A small helical binder for EutP, worked through step by step

The target is EutP, an ethanolamine utilization protein from Bacillales, and the sequence shown may be one domain of it.

Target sequence: MKNRVMIIGGVQAGKSTLMNALLGKDGQAIKTQALVFDDWIVDTPGEYIENPMYYRNIMATSLEVTHVIYLQDATSSRSVFPPQFSLGIPKIQIGVITKIDAPLADVERATALLKNVMTHGPIVKTSAWQKQGIELIAPLIQLRSDEEIRQFVKDRDSPYLIYCP

The binder is a 67-residue minibinder, and both chains are numbered sequentially.

Starting binder sequence: SLSEALREIAEKIAEKYGGNFSAAYFDLFKIFGKFYRVVPDEDKEELKEIFDDAFDELDELEEEYEQ

Backbone model:
Amino acid sequence: MKNRVMIIGGVQAGKSTLMNALLGKDGQAIKTQALVFDDWIVDTPGEYIENPMYYRNIMATSLEVTHVIYLQDATSSRSVFPPQFSLGIPKIQIGVITKIDAPLADVERATALLKNVMTHGPIVKTSAWQKQGIELIAPLIQLRSDEEIRQFVKDRDSPYLIYCP
Amino acid sequence: SLSEALREIAEKIAEKYGGNFSAAYFDLFKIFGKFYRVVPDEDKEELKEIFDDAFDELDELEEEYEQ
Repeated sequence: MKNRVMIIGGVQAGKSTLMNALLGKDGQAIKTQALVFDDWIVDTPGEYIENPMYYRNIMATSLEVTHVIYLQDATSSRSVFPPQFSLGIPKIQIGVITKIDAPLADVERATALLKNVMTHGPIVKTSAWQKQGIELIAPLIQLRSDEEIRQFVKDRDSPYLIYCP
Repeated sequence: SLSEALREIAEKIAEKYGGNFSAAYFDLFKIFGKFYRVVPDEDKEELKEIFDDAFDELDELEEEYEQ
């Protein structure tokens, strides 16, 4: 199966902005060659996460991908995901916190919220406006094992990247 | 029959949550994830069909509760 990522998040979490940044505005392959040849990012309607009767649709889409990104808006005090939501999706987990540069951003709170959703995995702190952290995401999608991901986080030693055991 | 078994499982899940179907759908979703991680690859398509049918049964039960 090719490396493909599904992005799940609420309507206002910055999913479209993140997708545009990852794909480039012209669809250029400047980020990674392995992710350029097909529709390697799968979009999900933001409303699907808000109603559990649609979780079957999320599940079905997830079977077509290798990685799932769980978005958390740093300005929000709430998660759109119920606790342990990732248990229903048997794919590689990546947490992404958006809007870390916003005046009301609380990165520690957003991290704690994602830890309740995920069982383990990397969390990337991002700002589309300041172009922070986004460059770390495509390389993570190239990795297929927890050991590779843990080593990448350790080697990068970035303030925008942590690993949650 | 398989349909009868799936309905029974869906009813037990719905009963567990006292008609809170949001919790019931979520429980079924998590159960799918747990099984998918352990079944052999050749059985995963059948597993998906079983859980699709179970979700259909929850939909039917929810409609009955709303009556």

The target offers a largely apolar surface: Pro52, Met53, Tyr55, Ile58, Met59, Ala60 and Leu63 on one helical stretch, Phe85 to Gly88 on another, and loop residues Pro82, Gln84, Ile89, Pro90 and Lys91 nearby. Arg56 adds a positive charge. The binder's helix 2 lies over the apolar part, with Phe29 near its middle, while helix 3 brings Asp52, Asp56 and Asp59 to target Arg56. Structures and outcomes alike are computed, not measured: each verdict on binding is a prediction drawn from a score of the modelled interface, and whether any design really binds is unknown. Each step changes the baseline, the best design so far, and replaces it only if it ranks better.

Q: On helix 2, binder Ser22 rests against target Pro52 and Lys30 against Leu87. What do Ser22→Tyr and Lys30→Val do together?

A: The pair is predicted to be neutral, so the baseline stays. Tyr22 touches Asn51 as well as Pro52, and Val30 still meets Leu87. Probably the lysine's charge matters little here, since its one listed partner is apolar.

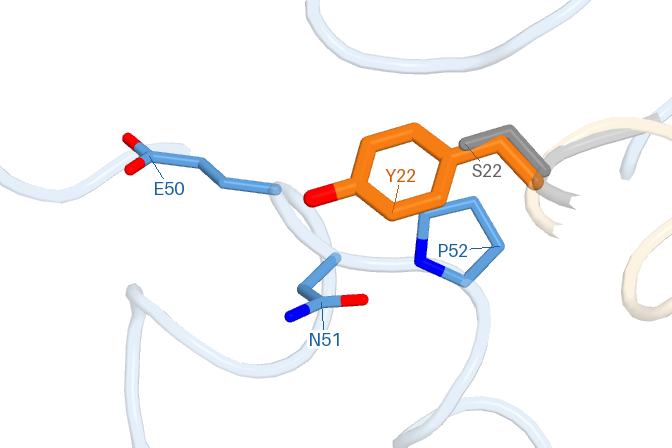
Close-up of Ser22→Tyr beside target Glu50, Asn51 and Pro52, with the old side chain gray, the new one orange and the target blue. Throughout, dashed lines are the polar contacts of just the one model drawn; a bond that most other predictions lack is treated as absent in the text.

Q: Binder Phe29 spans target Tyr55, Met59, Phe85, Gly88 and Ile89. Tyr36 touches Leu63 and Pro90, and Arg37 hydrogen-bonds through its side chain to the backbone of Ser86, Leu87 and Ile89. What follows from Phe29→Val, Tyr36→His and Arg37→Met?

A: This triple is predicted to bind far more weakly, and the baseline is kept. The model finds no reliable placement, so there are no new contacts to read. One likely factor is size: valine is much smaller than the phenylalanine it replaces. The three effects cannot be separated.

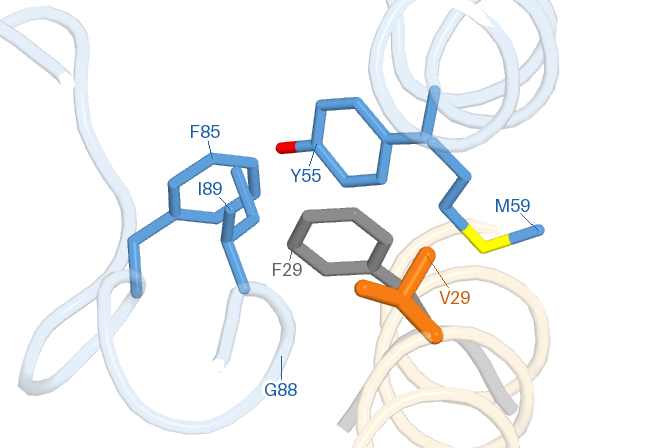
Close-up of Phe29→Val with target Tyr55, Met59, Phe85, Gly88 and Ile89.

Q: Lys30 touches target Leu87, and on helix 3 Phe55 lies against Arg56. How does the complex take Lys30→Arg with Phe55→Asn?

A: By the score there is almost nothing between this design and the baseline, which remains in place. Arg30 only grazes Leu87 and Gly88, Asn55 still meets Arg56, and Phe32 loses its contact with Leu63. Arginine keeps lysine's positive charge, which may be why little changes at that position.

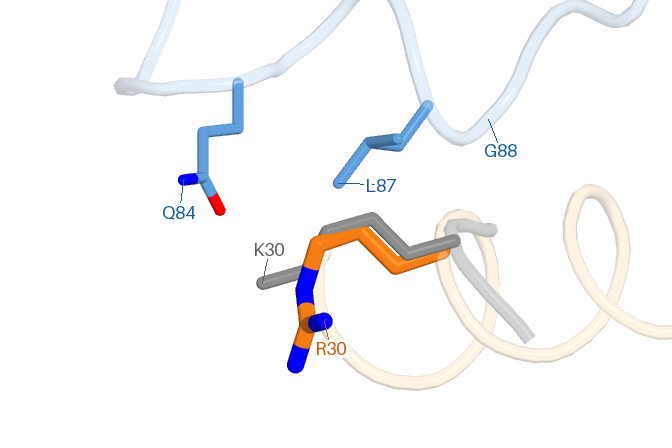
Close-up of Lys30→Arg with target Gln84, Leu87 and Gly88.

Q: Phe29 again covers Tyr55, Met59, Phe85, Gly88 and Ile89, while Phe55 touches Arg56. What if the substitutions are Phe29→Asn and Phe55→Tyr?

A: The pair is predicted to destabilize the complex strongly, and it is not carried forward. No trustworthy pose emerges. Asparagine is small and polar, which probably suits this mostly apolar patch poorly, though Tyr55 in the binder changes at the same time.

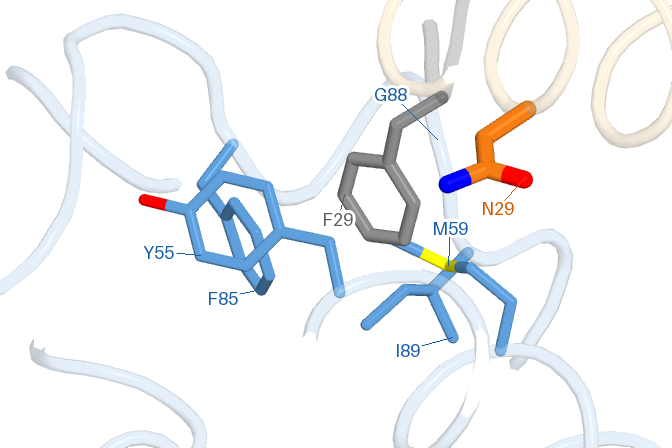
Close-up of Phe29→Asn with target Tyr55, Met59, Phe85, Gly88 and Ile89.

Q: Phe32 touches target Met59 and Leu63; Arg37 holds the backbone of Ser86, Leu87 and Ile89 and lies against Leu87 and Pro90. What happens with Phe32→Val and Arg37→Asn?

A: This design ranks far worse, leaving the baseline unchanged. Val32 keeps Met59 but not Leu63, and Asn37 keeps only Pro90. Elsewhere, Asp52 loses its salt bridge to Arg56, although Tyr36, Lys48 and Phe55 each gain a contact. Both new side chains are shorter, which plausibly explains their reduced reach.

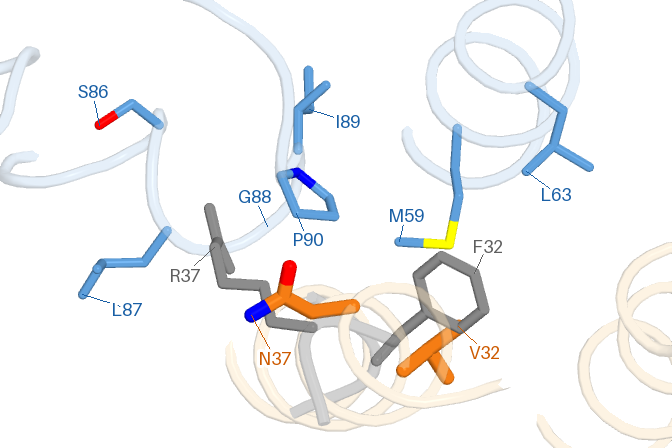
Close-up of Arg37→Asn and Phe32→Val with target Met59, Leu63, Ser86, Leu87, Gly88, Ile89 and Pro90.

Q: Phe26 sits against target Tyr55, Pro82 and Phe85, Phe32 against Met59 and Leu63, and Gly33 passes close to Leu87, Gly88 and Pro90 with little real contact. What do Phe26→Ile, Phe32→Leu and Gly33→Asn bring?

A: Together they are predicted to be strongly deleterious, and the baseline holds. The binder has no dependable position in the model. Asparagine adds bulk where glycine had no side chain, a possible source of trouble, but the two lost aromatics may matter as much.

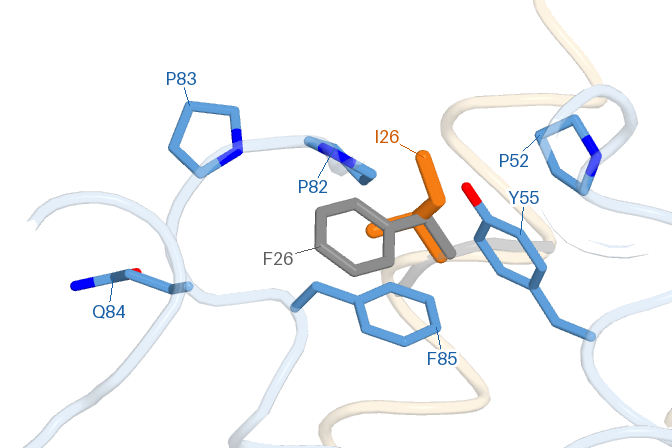
Close-up of Phe26→Ile, laid onto the earlier design's pose, with target Pro52, Tyr55, Pro82, Pro83, Gln84 and Phe85.

Q: Tyr25 touches target Pro52 and Met53, Phe26 touches Tyr55, Pro82 and Phe85, and Arg37 grips the 86–89 backbone. What is the effect of Tyr25→Val, Phe26→Ser and Arg37→Phe?

A: The design is far inferior by the score and is set aside. Its interface cannot be placed with confidence. Serine offers little apolar surface to replace phenylalanine, and phenylalanine cannot make arginine's side-chain hydrogen bonds; either could contribute.

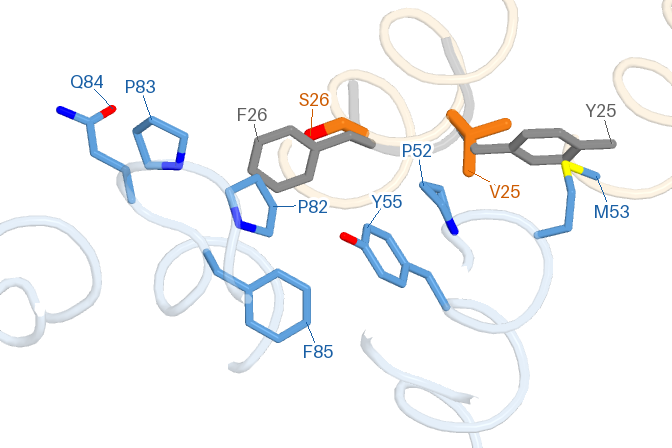
Close-up of Phe26→Ser and Tyr25→Val with target Pro52, Met53, Tyr55, Pro82, Pro83, Gln84 and Phe85.

Q: The same Phe26 contacts are in play, along with Lys30 against Leu87. What about Phe26→Leu with Lys30→Leu?

A: The pair is predicted to bind more tightly and becomes the new baseline. Leu26 keeps Tyr55, Pro82 and Phe85, while Leu30 touches Phe85 as well as Leu87. Phe29 also gains Ile58, and Lys48 gains Ala60. An apolar side chain at position 30 probably suits these apolar neighbours, though the gain belongs to the pair.

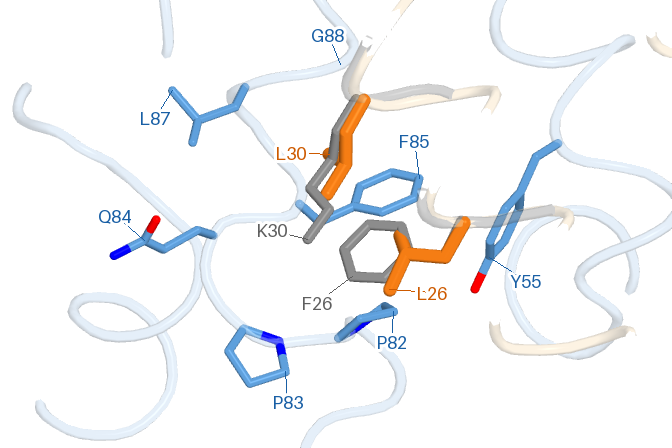
Close-up of Phe26→Leu and Lys30→Leu with target Tyr55, Pro82, Pro83, Gln84, Phe85, Leu87 and Gly88.

Q: In this baseline Phe29 covers Tyr55, Ile58, Met59, Phe85, Gly88 and Ile89, Gly33 skims Leu87, Gly88 and Pro90, and Phe55 touches Arg56 and Met59. How do Phe29→Gln, Gly33→Gln and Phe55→Lys fare?

A: The triple is predicted to bind far more weakly, so the baseline stands. No firm pose is available. Lys55 would put a positive charge near target Arg56, a likely repulsion, but two other changes accompany it.

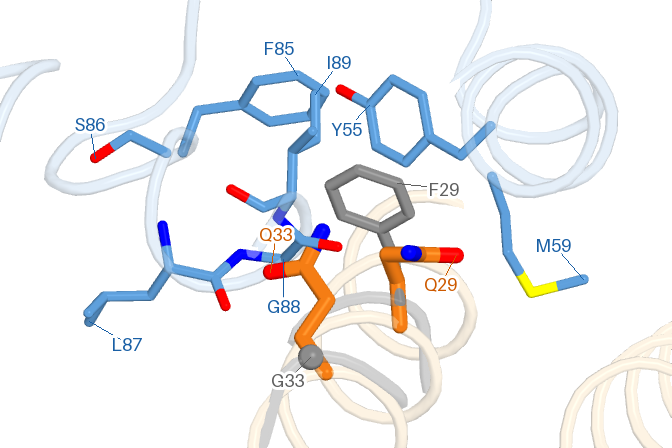
Close-up of Phe29→Gln and Gly33→Gln, laid onto the earlier design's pose, with target Tyr55, Met59, Phe85, Ser86, Leu87, Gly88 and Ile89.

Q: Leu26 touches target Tyr55, Pro82 and Phe85, Leu30 touches Phe85 and Leu87, and Tyr36 touches Leu63, Pro90 and Lys91. What do Leu26→Asn, Leu30→Ile and Tyr36→Lys do?

A: They are predicted to be severely deleterious as a set, and none is kept. The model cannot settle the complex. Asparagine is polar among largely apolar neighbours, and Lys36 would bring a second positive charge near Lys91; both are plausible costs.

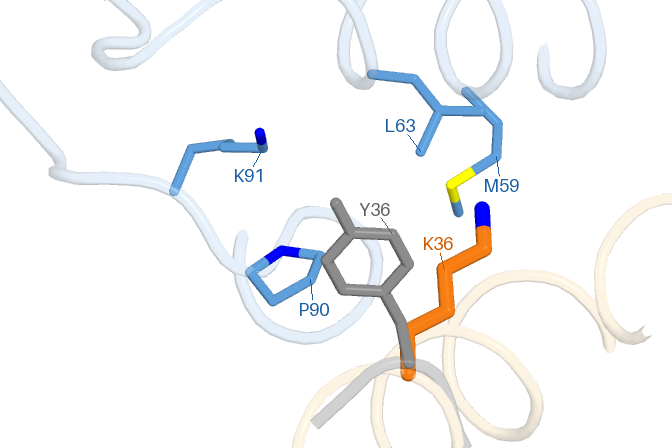
Close-up of Tyr36→Lys with target Met59, Leu63, Pro90 and Lys91.

Q: Phe29 holds its six contacts, and Lys48 on helix 3 touches Ala60 and Leu63. What do Phe29→Tyr and Lys48→Trp offer?

A: This version ranks worse, though not drastically, and the baseline remains. Tyr29 adds a side-chain hydrogen bond to the backbone of Phe85 but loses Ile58; Trp48 reaches Arg56, Met59, Ala60 and Leu63. Ser22 loses Pro52. These contacts do not explain the result: more of them does not mean a better rank.

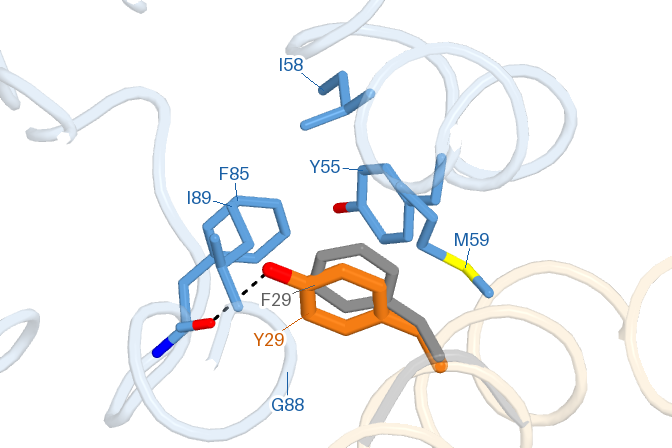
Close-up of Phe29→Tyr with target Tyr55, Ile58, Met59, Phe85, Gly88 and Ile89.

Q: Leu30 lies against target Phe85 and Leu87, and Phe55 against Arg56 and Met59. What results from Leu30→Met and Phe55→Leu?

A: The pair is predicted to destabilize the complex by a large margin, and the baseline is retained. No usable pose remains. Both replacements are apolar, so polarity is not an obvious cause, and the contacts offer no explanation.

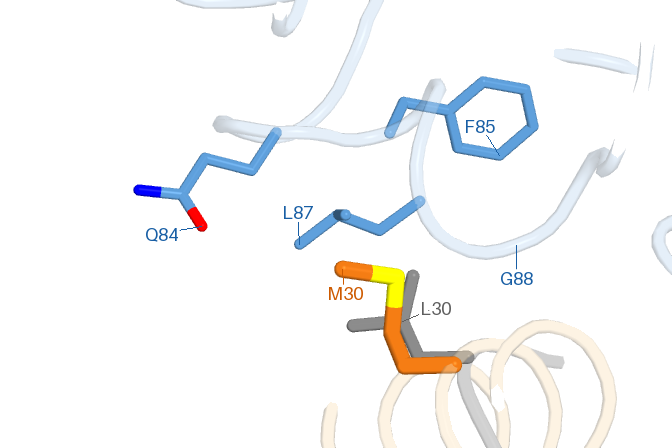
Close-up of Leu30→Met with target Gln84, Phe85, Leu87 and Gly88.

Q: Tyr25 touches target Pro52 and Met53; Lys48 touches Ala60 and Leu63. What happens with Tyr25→Arg and Lys48→Tyr?

A: The new design is superior by the score and takes over as the baseline. Arg25 keeps both old contacts, and Tyr48 adds Met59 to Ala60 and Leu63. The larger, aromatic side chain at 48 probably helps cover this apolar patch, but the step does not isolate it from Arg25.

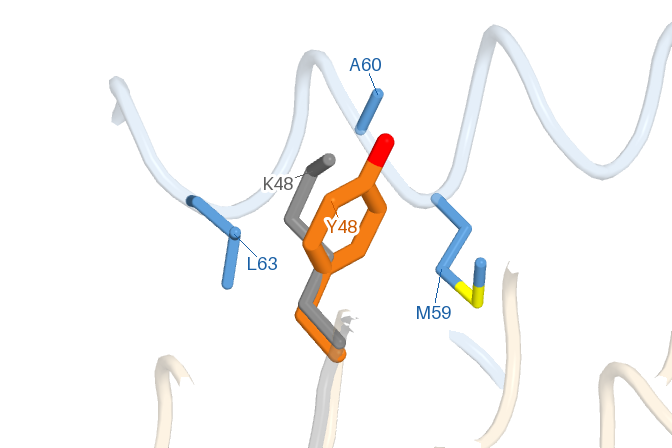
Close-up of Lys48→Tyr with target Met59, Ala60 and Leu63.

Q: Gly33 skims Leu87, Gly88 and Pro90, while Arg37 hydrogen-bonds to the backbone of Leu87 and touches Leu87 and Pro90. What do Gly33→Trp and Arg37→Tyr change?

A: The pair ranks far worse and goes no further. Trp33 gathers contacts with Met59, Ser62, Leu63, Gly88, Ile89 and Pro90, but Tyr37 keeps no lasting hold, Leu30 loses Phe85 and Leu87, and Phe29 loses Gly88. The bulk of tryptophan may displace its neighbours.

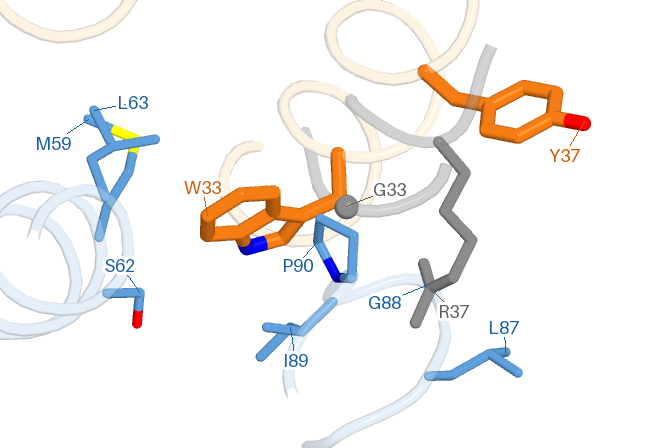
Close-up of Gly33→Trp and Arg37→Tyr with target Met59, Ser62, Leu63, Leu87, Gly88, Ile89 and Pro90.

Q: Asp52 makes a salt bridge and a backbone hydrogen bond to target Arg56, and Phe55 touches Arg56 and Met59. What do Asp52→Tyr and Phe55→Trp do?

A: A large loss is predicted, and the baseline is untouched. Tyr52 merely lies against Arg56; Trp55 meets Tyr55 and Arg56 but not Met59. Losing a negative charge beside Arg56 is a likely part of the cost.

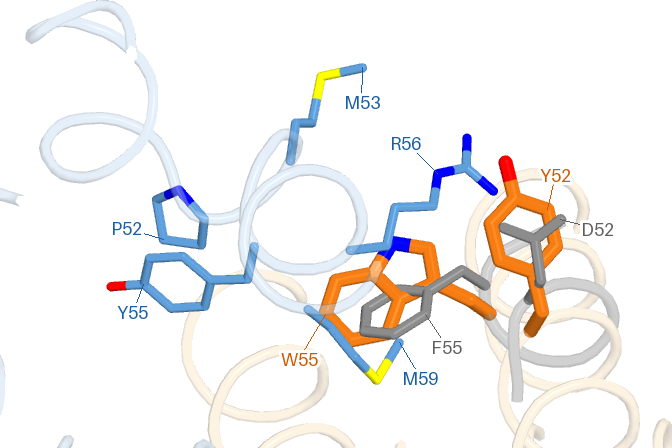
Close-up of Phe55→Trp and Asp52→Tyr with target Pro52, Met53, Tyr55, Arg56 and Met59.

Q: Arg25 touches Pro52 and Met53, and Asp52 pairs with Arg56. What of Arg25→Tyr, restoring the original residue, with Asp52→Leu?

A: The design is predicted to bind more weakly, so the baseline keeps its place. Tyr25 makes the same two contacts, while Leu52 touches Arg56 without a salt bridge. The missing charge is again a reasonable suspect, though position 25 changes too.

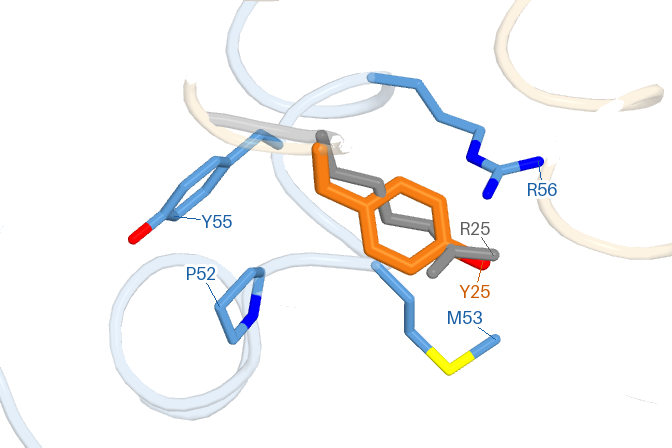
Close-up of Arg25→Tyr with target Pro52, Met53, Tyr55 and Arg56.

Q: Gly33 skims Leu87, Gly88 and Pro90, and Phe55 touches Arg56 and Met59. How are Gly33→Asp and Phe55→Tyr received?

A: They are predicted to be heavily deleterious, and the baseline stays. The modelled pose is not reliable. Asp33 would place a charge close to mostly apolar neighbours, a plausible penalty, but the step cannot apportion blame.

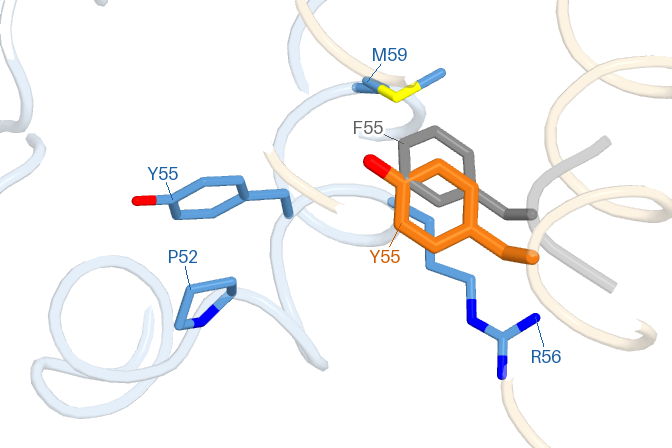
Close-up of Phe55→Tyr with target Pro52, Tyr55, Arg56 and Met59.

Q: Ala14 on helix 1 has no lasting target contact, Ser22 touches Pro52, and Asp59 makes a salt bridge with Arg56. What do Ala14→Val, Ser22→Ala and Asp59→Asn do together?

A: The triple is predicted to be beneficial and becomes the baseline. Val14 still stays clear of the target, Ala22 keeps Pro52, and Asn59 only brushes Met53 and Arg56. Arg37 regains a hydrogen bond to the backbone of Ile89, while Tyr36 loses Lys91 and Asp52 its backbone hydrogen bond. The contacts do not clearly explain the gain; Asp52 and Asp56 still supply negative charge to Arg56.

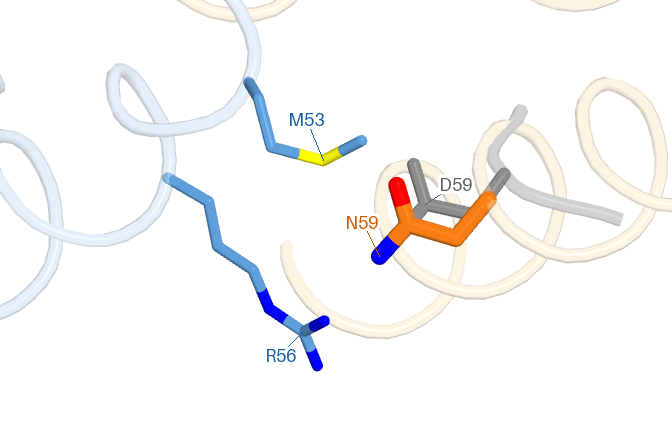
Close-up of Asp59→Asn with target Met53 and Arg56.

This is the best design overall, predicted to bind far more tightly than the start. It carries Ala14→Val, Ser22→Ala, Tyr25→Arg, Phe26→Leu, Lys30→Leu, Lys48→Tyr and Asp59→Asn.

Final binder sequence: SLSEALREIAEKIVEKYGGNFAAARLDLFLIFGKFYRVVPDEDKEELYEIFDDAFDELNELEEEYEQ

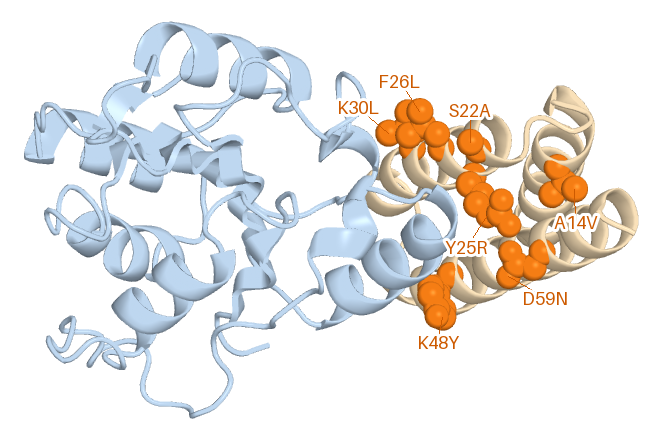
The whole final complex, with the target pale blue, the binder pale orange and the side chains that differ from the start as orange spheres.

What, then, does this target want from a binder? The predictions favor an apolar helix 2 over the target's apolar surface. Phe29 is its centre: valine, asparagine and glutamine all accompany large losses, and tyrosine a smaller one. Leucine serves at 26 and 30, where its neighbours are mostly apolar; isoleucine, serine and asparagine at 26 appear only in losing sets. Position 30 tolerates valine or arginine in the starting background, yet isoleucine and methionine appear in poor designs later. Phe32 and Tyr36 are also best left alone on this evidence.

Arg37 deserves protection for its side-chain hydrogen bonds to the target backbone, since every replacement tried comes with a large loss. So does Gly33, where every added side chain does the same. On helix 3, the predictions favor tyrosine at 48 and acidic residues at 52 and 56 facing Arg56, although 56 is never varied; Asp59 appears dispensable. Phe55 is less clear: asparagine is neutral in one pairing, while tyrosine, lysine, leucine and tryptophan all appear in much weaker designs. At the edge, position 22 accepts small residues, and arginine works at 25.

What to avoid, then, is polar or undersized residues at 29, bulk at 33, and loss of the negative charge at 52. Because every step combines substitutions, these are leanings rather than proofs for single residues.